Substitutions in a minibinder against an archaeal sulfur carrier protein

The target was the molybdopterin synthase sulfur carrier subunit from Archaea.

Target sequence: MGEEGATNAVKFTVLLFGPLAEKFGTKTLEFPLQVGSTIQDLAERMQIAEMLDNGMKVALNGEFCSPDVEIPDASEIAFLPPVSGG

Starting minibinder sequence: SAKEQLRKNKIFLSKVKINIHEDKIAILESELDDMSKKERKEAKAEIKANKKAIKLLRLKIKILEAQ

Modelled complex:
């Protein structure tokens, strides 16, 4: 109620590893989304949702989780592509 | 080649940046009713700036695709 910034938005950091870091040209990305957005929604906005179907794992604040989890404010979301070359 | 992959990565990043700008616009628009007059004026200017950034990113994509 007295904060600068949106009450309808969460701000969080995306951590990118391996081929994702290469594809994006960065290891981190800051992303604002509306409150209630899931990690699945984030992956769709980042145009990497297909990777969730192809073995990519996600972690919230360092712990593996389902992409259906809602993103808390001030959190870290990691996208962890499969380690194999295939 | 490394050069072609870099160009493809730049196009991909530009498309994702457009989505980021669109999401910033949507968030700002959803919050306008909760803002003071000063904040609302600043938010409308920010929306306009994000829309301009989208136009420039679309142009950048076209240029990169033509290479």
């Amino acid at each position: 109620m007295g904060e600068e910034g949106a009450t309808n938005a969460v701000k969080f950091t995306v951590l990118l590893f391996g081929p994702l870091a290469e594809k994006f040209g960065t290891k981190t990305l800051e992303f604002p989304l509306q409150v209630g957005s899931t990690i699945q929604d984030l992956a769709e906005r980042m145009q990497i949702a297909e990777m969730l179907d192809n073995g990519m794992k996600v972690a919230l604040n360092g712990e593996f989780c389902s992409p259906d989890v809602e993103i808390p404010d001030a959190s870290e979301i990691a996208f962890l592509p499969p380690v194999s070359g295939g | 080649s490394a050069k072609e992959q870099l160009r493809k990565n730049k196009i991909f990043l530009s498309k994702v940046k457009i989505n980021i700008h669109e999401d910033k616009i949507a968030i700002l628009e959803s919050e306008l009713d909760d803002m003071s007059k000063k904040e609302r004026k600043e938010a409308k200017a920010e929306i306009k700036a994000n829309k301009k950034a989208i136009k420039l990113l679309r142009l950048k994509i076209k240029i990169l695709e033509a290479q």

All structures and outcomes described here were computed, and none was measured in an experiment.

Round 1. The p.Asp33Pro variant was built from the starting design and was predicted to be the stronger binder. Neither aspartate nor proline at this position in the binder's first helix kept up any contact with the target. Elsewhere, binder Ile20 came to rest against target Pro32, while the backbone of binder Asn19 lost a hydrogen bond to target Arg45. Proline restricts the backbone and may have acted indirectly, but the contacts did not explain the gain. The variant became the incumbent, the design on which subsequent substitutions were made.

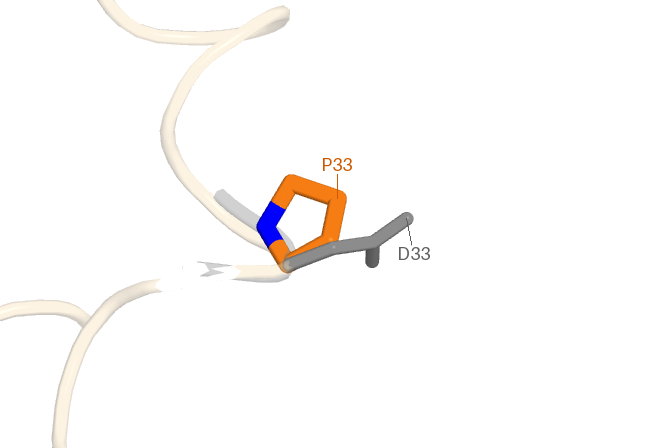
Close-up of p.Asp33Pro, with the old side chain gray and the new one orange; target residues, blue in these views, were too distant to be drawn here. Only one of the repeated predictions is pictured each time, with dashes for its possible hydrogen bonds; a bond that most other predictions lack is treated as absent in the text.

Round 2. With p.Phe12Leu, predicted binding regressed from that of the incumbent. Binder Phe12, in the first helix, had lain against target Lys23, Phe24 and Gln47, whereas the leucine variant could not be placed reliably on the target. Leucine is hydrophobic but lacks a broad, flat ring, so this patch may have needed more than a nonpolar side chain. The substitution was dropped.

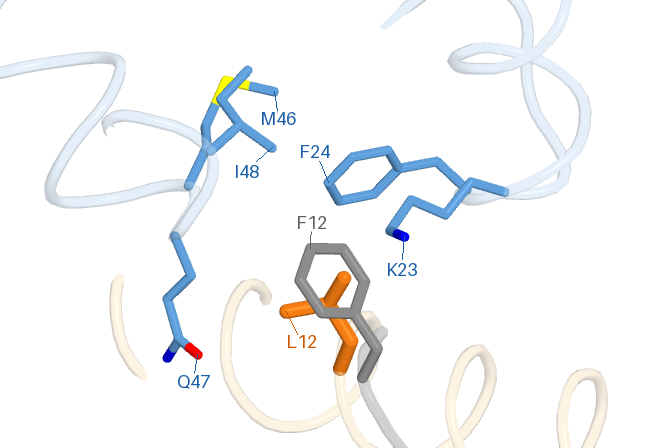
The p.Phe12Leu substitution beside target Lys23, Phe24, Met46, Gln47 and Ile48.

Round 3. Under p.Phe12Asp, the modelled interface became weaker. Aspartate could in principle have paired with target Lys23, but no dependable arrangement of the complex emerged. A short, charged side chain was probably a poor replacement for a ring that had covered target Phe24 and parts of Lys23 and Gln47. The incumbent kept Phe12.

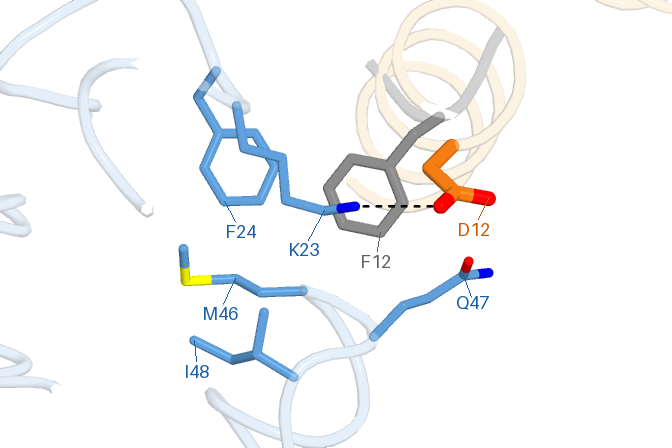
The p.Phe12Asp substitution with target Lys23, Phe24, Met46, Gln47 and Ile48.

Round 4. For the p.Lys24Tyr variant, the computed strength of binding shrank greatly. Binder Lys24, in the first helix, had leaned on target Pro32, and with tyrosine the binder's position became uncertain. Lysine has a flexible hydrocarbon stem that can settle along a proline ring, a fit that the stiffer, wider tyrosine may have been unable to copy. Lysine stayed.

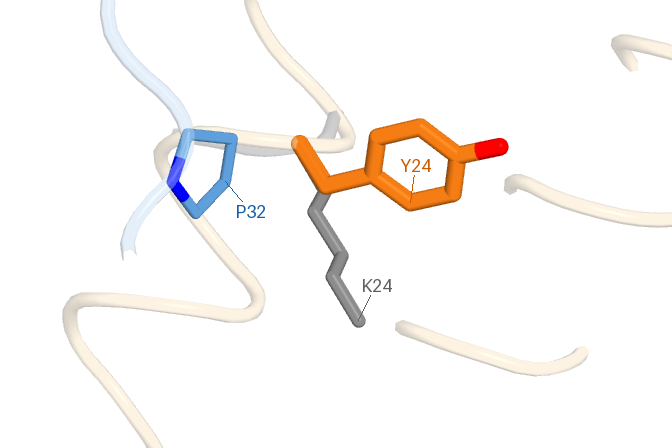
The p.Lys24Tyr variant laid onto the earlier design's pose, near target Pro32.

Round 5. The p.Glu31Val variant, made from the incumbent, was predicted to be much the weaker binder. Binder Glu31, late in the first helix, had rested against Asn8 in a target loop. The valine variant yielded no trustworthy complex to inspect. Short, branched and nonpolar, valine plausibly lacked the reach or the polarity that this loop favored, and it was discarded.

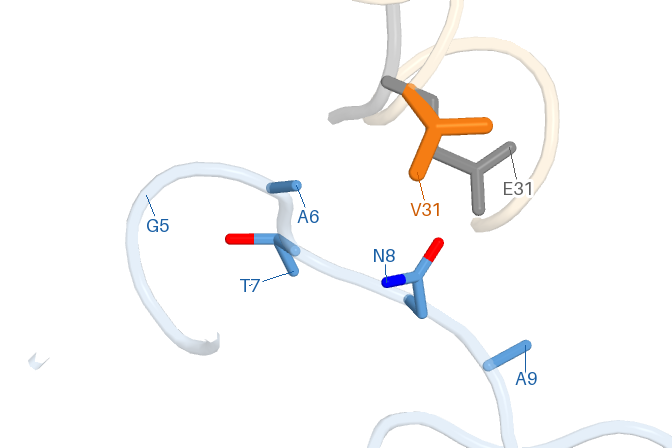
The p.Glu31Val substitution beside target Gly5, Ala6, Thr7, Asn8 and Ala9.

Round 6. The p.Glu31Met substitution marked a large regression from the incumbent in predicted binding. Where binder Glu31 had met target Asn8, methionine left the binding geometry unresolved. Methionine is long, unbranched and comfortable in a helix, so valine's shape could not account for both results. The loss of the carboxylate beside a polar loop was the likelier common cause, and Glu31 was retained.

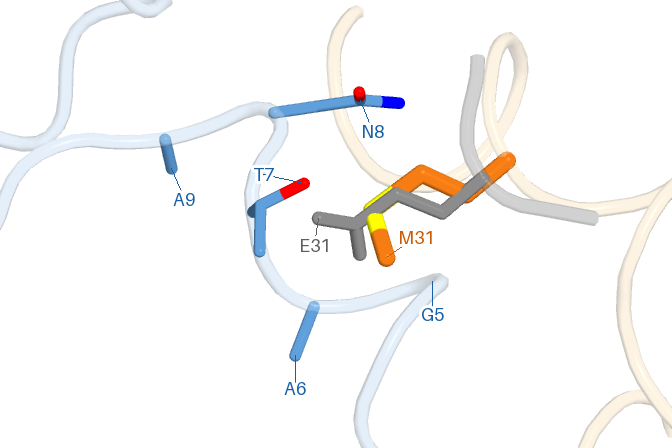
The p.Glu31Met variant overlaid on the earlier design's pose, with target Gly5 through Ala9.

Round 7. Under p.Glu39Tyr, the computed interface became neither appreciably stronger nor weaker. Glu39, in the binder's second helix, had no lasting partner on the target, while tyrosine reached target Glu4. Binder Leu13 also met target Phe24, and binder Ile27 met target Gln34. Added contacts thus did not guarantee a better design; the tyrosine's may have mattered little because chain ends are often mobile. The incumbent was unchanged.

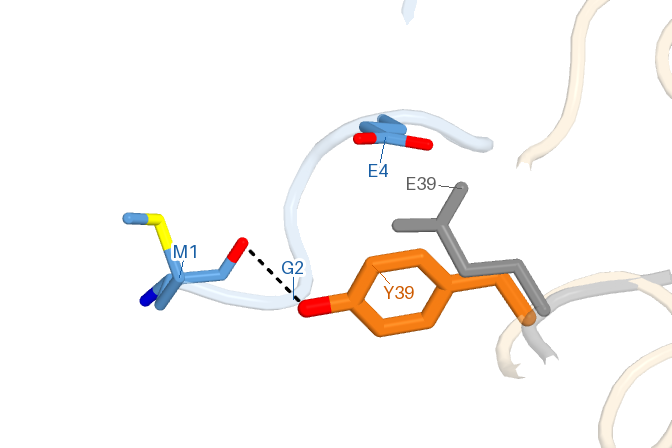
The p.Glu39Tyr substitution near target Met1, Gly2 and Glu4.

Round 8. For the p.Ala26Val variant, the predicted strength of binding grew. Alanine at this position in the binder's first helix had only grazed target Gln34, and valine did the same. A slightly larger nonpolar group may have fitted the rim of the interface better, though the contacts showed no clear cause. Val26 was carried forward with Pro33 in the new incumbent.

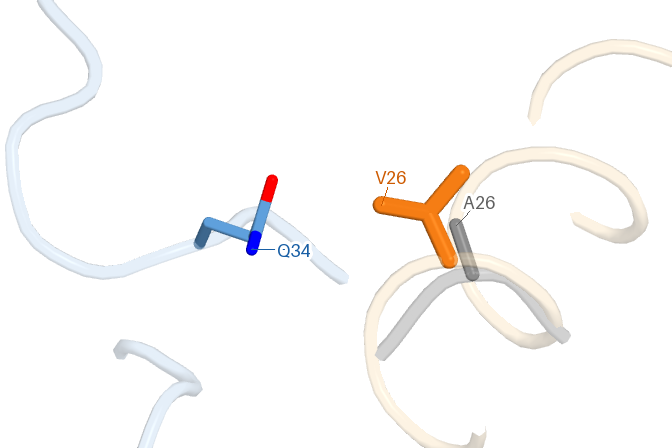
The p.Ala26Val substitution next to target Gln34.

Round 9. Built from that incumbent, the p.Ile27Val variant was modelled as the weaker binder. Binder Ile27, in the first helix, had nestled among target loop residues Ala9, Pro32 and Leu33. Valine, one carbon smaller, kept Ala9 and Leu33 but lost Pro32, which binder Ile20 also ceased to touch. New contacts from binder Leu13 to target Phe24, and from binder Asp23 to target Leu33 and Arg45, apparently did not make up for the poorer coverage of Pro32. Isoleucine remained.

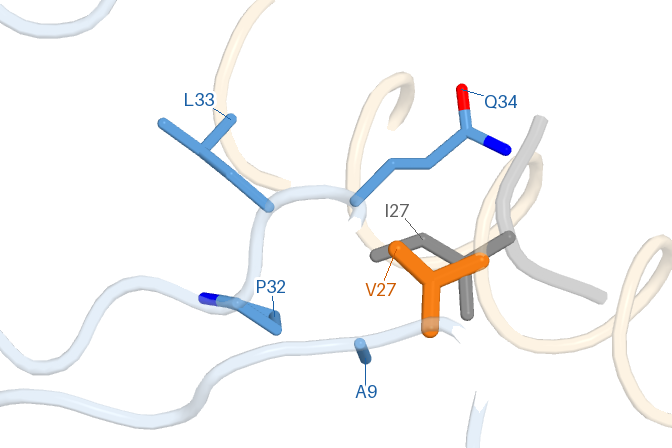
The p.Ile27Val substitution among target Ala9, Pro32, Leu33 and Gln34.

Round 10. With p.Asn19Tyr, expected binding fell far behind that of the incumbent. Binder Asn19, midway along the first helix, had lain against target Arg45 and hydrogen-bonded to its backbone. No convincing placement was found for the tyrosine variant. A bond to the backbone demands a precise distance, and the much longer tyrosine probably could neither make it nor fit the same space. It was not adopted.

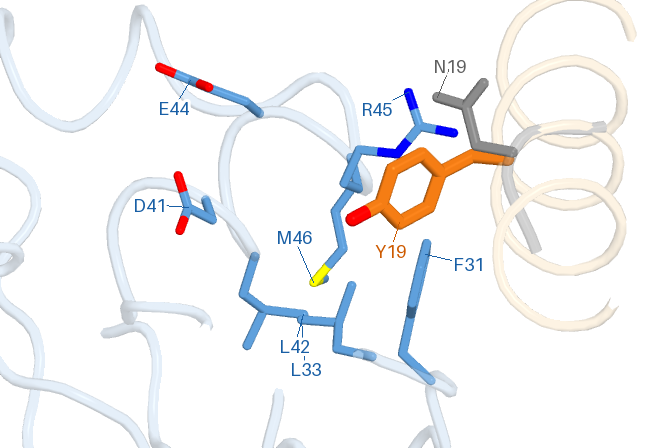
The p.Asn19Tyr variant laid onto the earlier design's pose, with target residues including Phe31, Leu33, Arg45 and Met46.

Round 11. Under p.Ile27Ala, the predicted interface became far weaker. Alanine removed most of the binder side chain that had touched target Ala9, Pro32 and Leu33, and the complex could no longer be modelled with confidence. Together with the valine result, this suggested a graded dependence on hydrophobic bulk: the more of Ile27 was trimmed, the greater the cost. The incumbent stood.

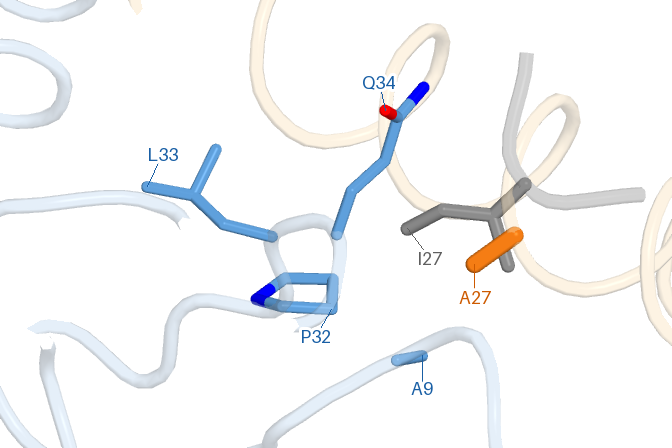
The p.Ile27Ala substitution with target Ala9, Pro32, Leu33 and Gln34.

Round 12. For the p.Phe12Met variant, computed binding strength dropped sharply. The contacts of binder Phe12 with target Lys23, Phe24 and Gln47 gave way to an ill-defined complex. Methionine can adapt to many nonpolar surfaces, but like leucine and aspartate it has no aromatic face, which again pointed to the ring as the useful feature. Methionine was set aside.

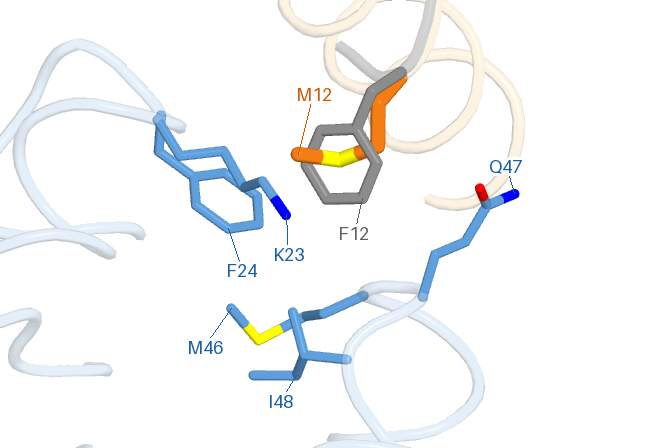
The p.Phe12Met substitution beside target Lys23, Phe24, Met46, Gln47 and Ile48.

Round 13. The p.Phe12Leu variant was built again, now from the incumbent carrying Val26, and was predicted to be by far the weaker binder. As before, removing the ring that faced target Lys23, Phe24 and Gln47 left the binder without a reliable position. The setback was larger than in round 2, although it was judged against a better incumbent. Phe12 was kept.

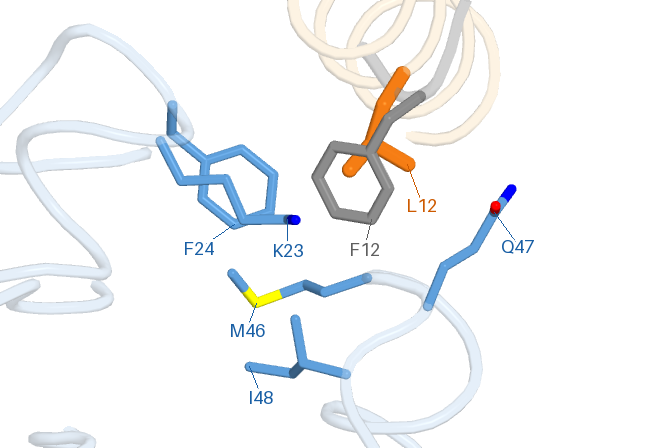
The p.Phe12Leu substitution shown with target Lys23, Phe24, Met46, Gln47 and Ile48.

Round 14. The p.Val26Arg substitution brought a steep regression in modelled binding. Binder Val26 had merely brushed target Gln34, whereas arginine put a positive charge close to target Arg45. Binder Asn9 gained a contact with target Lys23, and binder Ile20 lost its contact with target Pro32. Repulsion between the arginines was a likely cause, one that neutral alanine and valine would have avoided. The incumbent retained Val26.

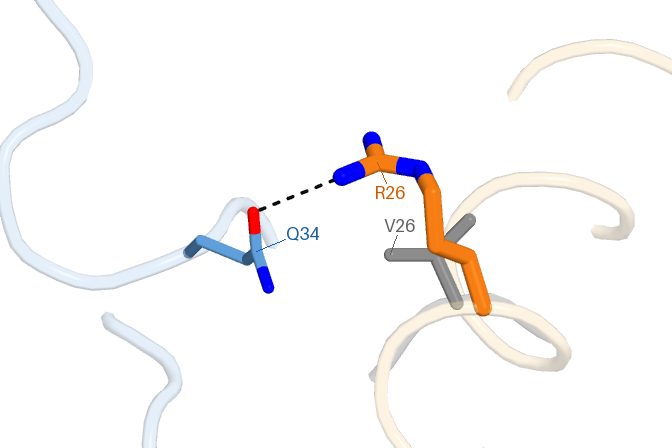
The p.Val26Arg substitution next to target Gln34.

Round 15. Under p.Lys15Leu, the computed interface became much weaker. Binder Lys15, in the first helix, had made only glancing contact with target Gln47, yet the leucine variant had no well-defined place on the target. So light a contact did not explain so large a loss, though the charge or polarity of lysine may have mattered. The substitution was rejected.

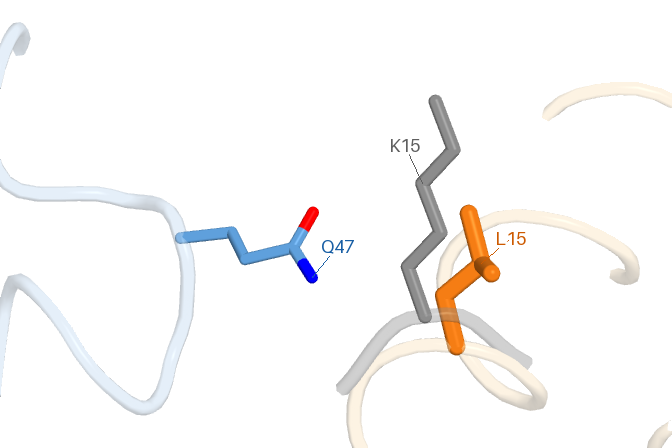
The p.Lys15Leu substitution near target Gln47.

Round 16. For the p.Ile20Ala variant, the predicted strength of binding grew greatly. Binder Ile20, in the middle of the first helix, had sat against target Phe31 and Pro32, and alanine preserved those contacts. In addition, binder Asn9 hydrogen-bonded to the backbone of target Lys23, binder Leu13 met target Phe24, and binder Ile27 reached target Gln34. The smaller, helix-favoring alanine may have let the helix seat better along its length. The Leu13 and Ile27 contacts had appeared without benefit in round 7, so they were unlikely to be the whole reason. The variant became the incumbent.

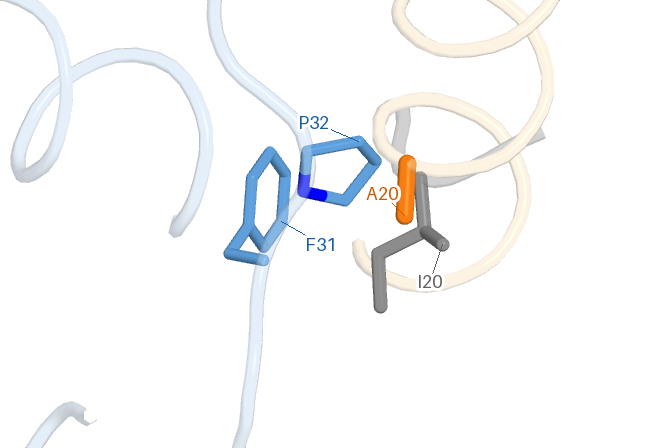
The p.Ile20Ala substitution beside target Phe31 and Pro32.

The best design overall was p.Ile20Ala + p.Ala26Val + p.Asp33Pro. It was predicted to bind far better than the starting design, and its interface was modelled with confidence.

Final sequence: SAKEQLRKNKIFLSKVKINAHEDKIVILESELPDMSKKERKEAKAEIKANKKAIKLLRLKIKILEAQ

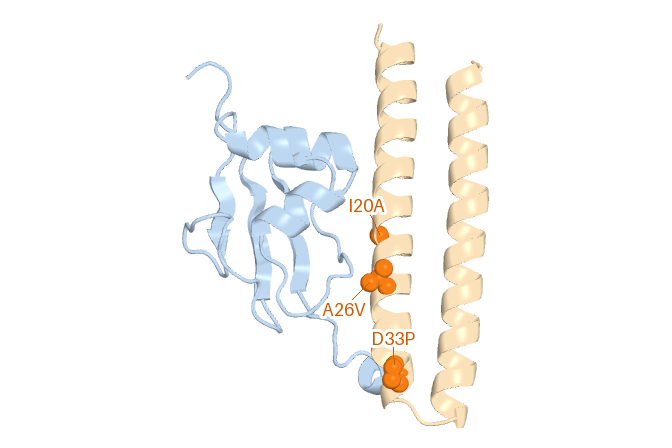
The whole final complex, with the target pale blue, the binder pale orange and the side chains that differ from the start as orange spheres.

The predictions favored a binder that engaged this target through its first helix. They called for aromatic Phe12 against target Lys23, Phe24 and Gln47, and for the full hydrophobic bulk of Ile27 against target Ala9, Pro32, Leu33 and Gln34. Between them, at binder position 20, they preferred a small alanine opposite target Phe31 and Pro32. Binder Leu13 and Val16 added nonpolar contact around target Phe24, though neither was varied.

Among the binder's polar residues, the predictions favored compact Asn19 at the backbone of target Arg45, flexible Lys24 along target Pro32, and Glu31 at target Asn8. Binder Glu22 and Asp23 formed salt bridges with target Arg45, and binder Asn9 and Ser30 hydrogen-bonded to target Lys23 and Asn8, respectively, but these positions went untested. Binder Lys15, Val26 and Pro33 were preferred for reasons the contacts left unclear. The changes to avoid in the binder, according to the predictions, were removing the ring at 12, shortening 27, placing bulky tyrosine at 19 or 24, making 15 or 31 nonpolar, and bringing a positive charge near target Arg45 from position 26.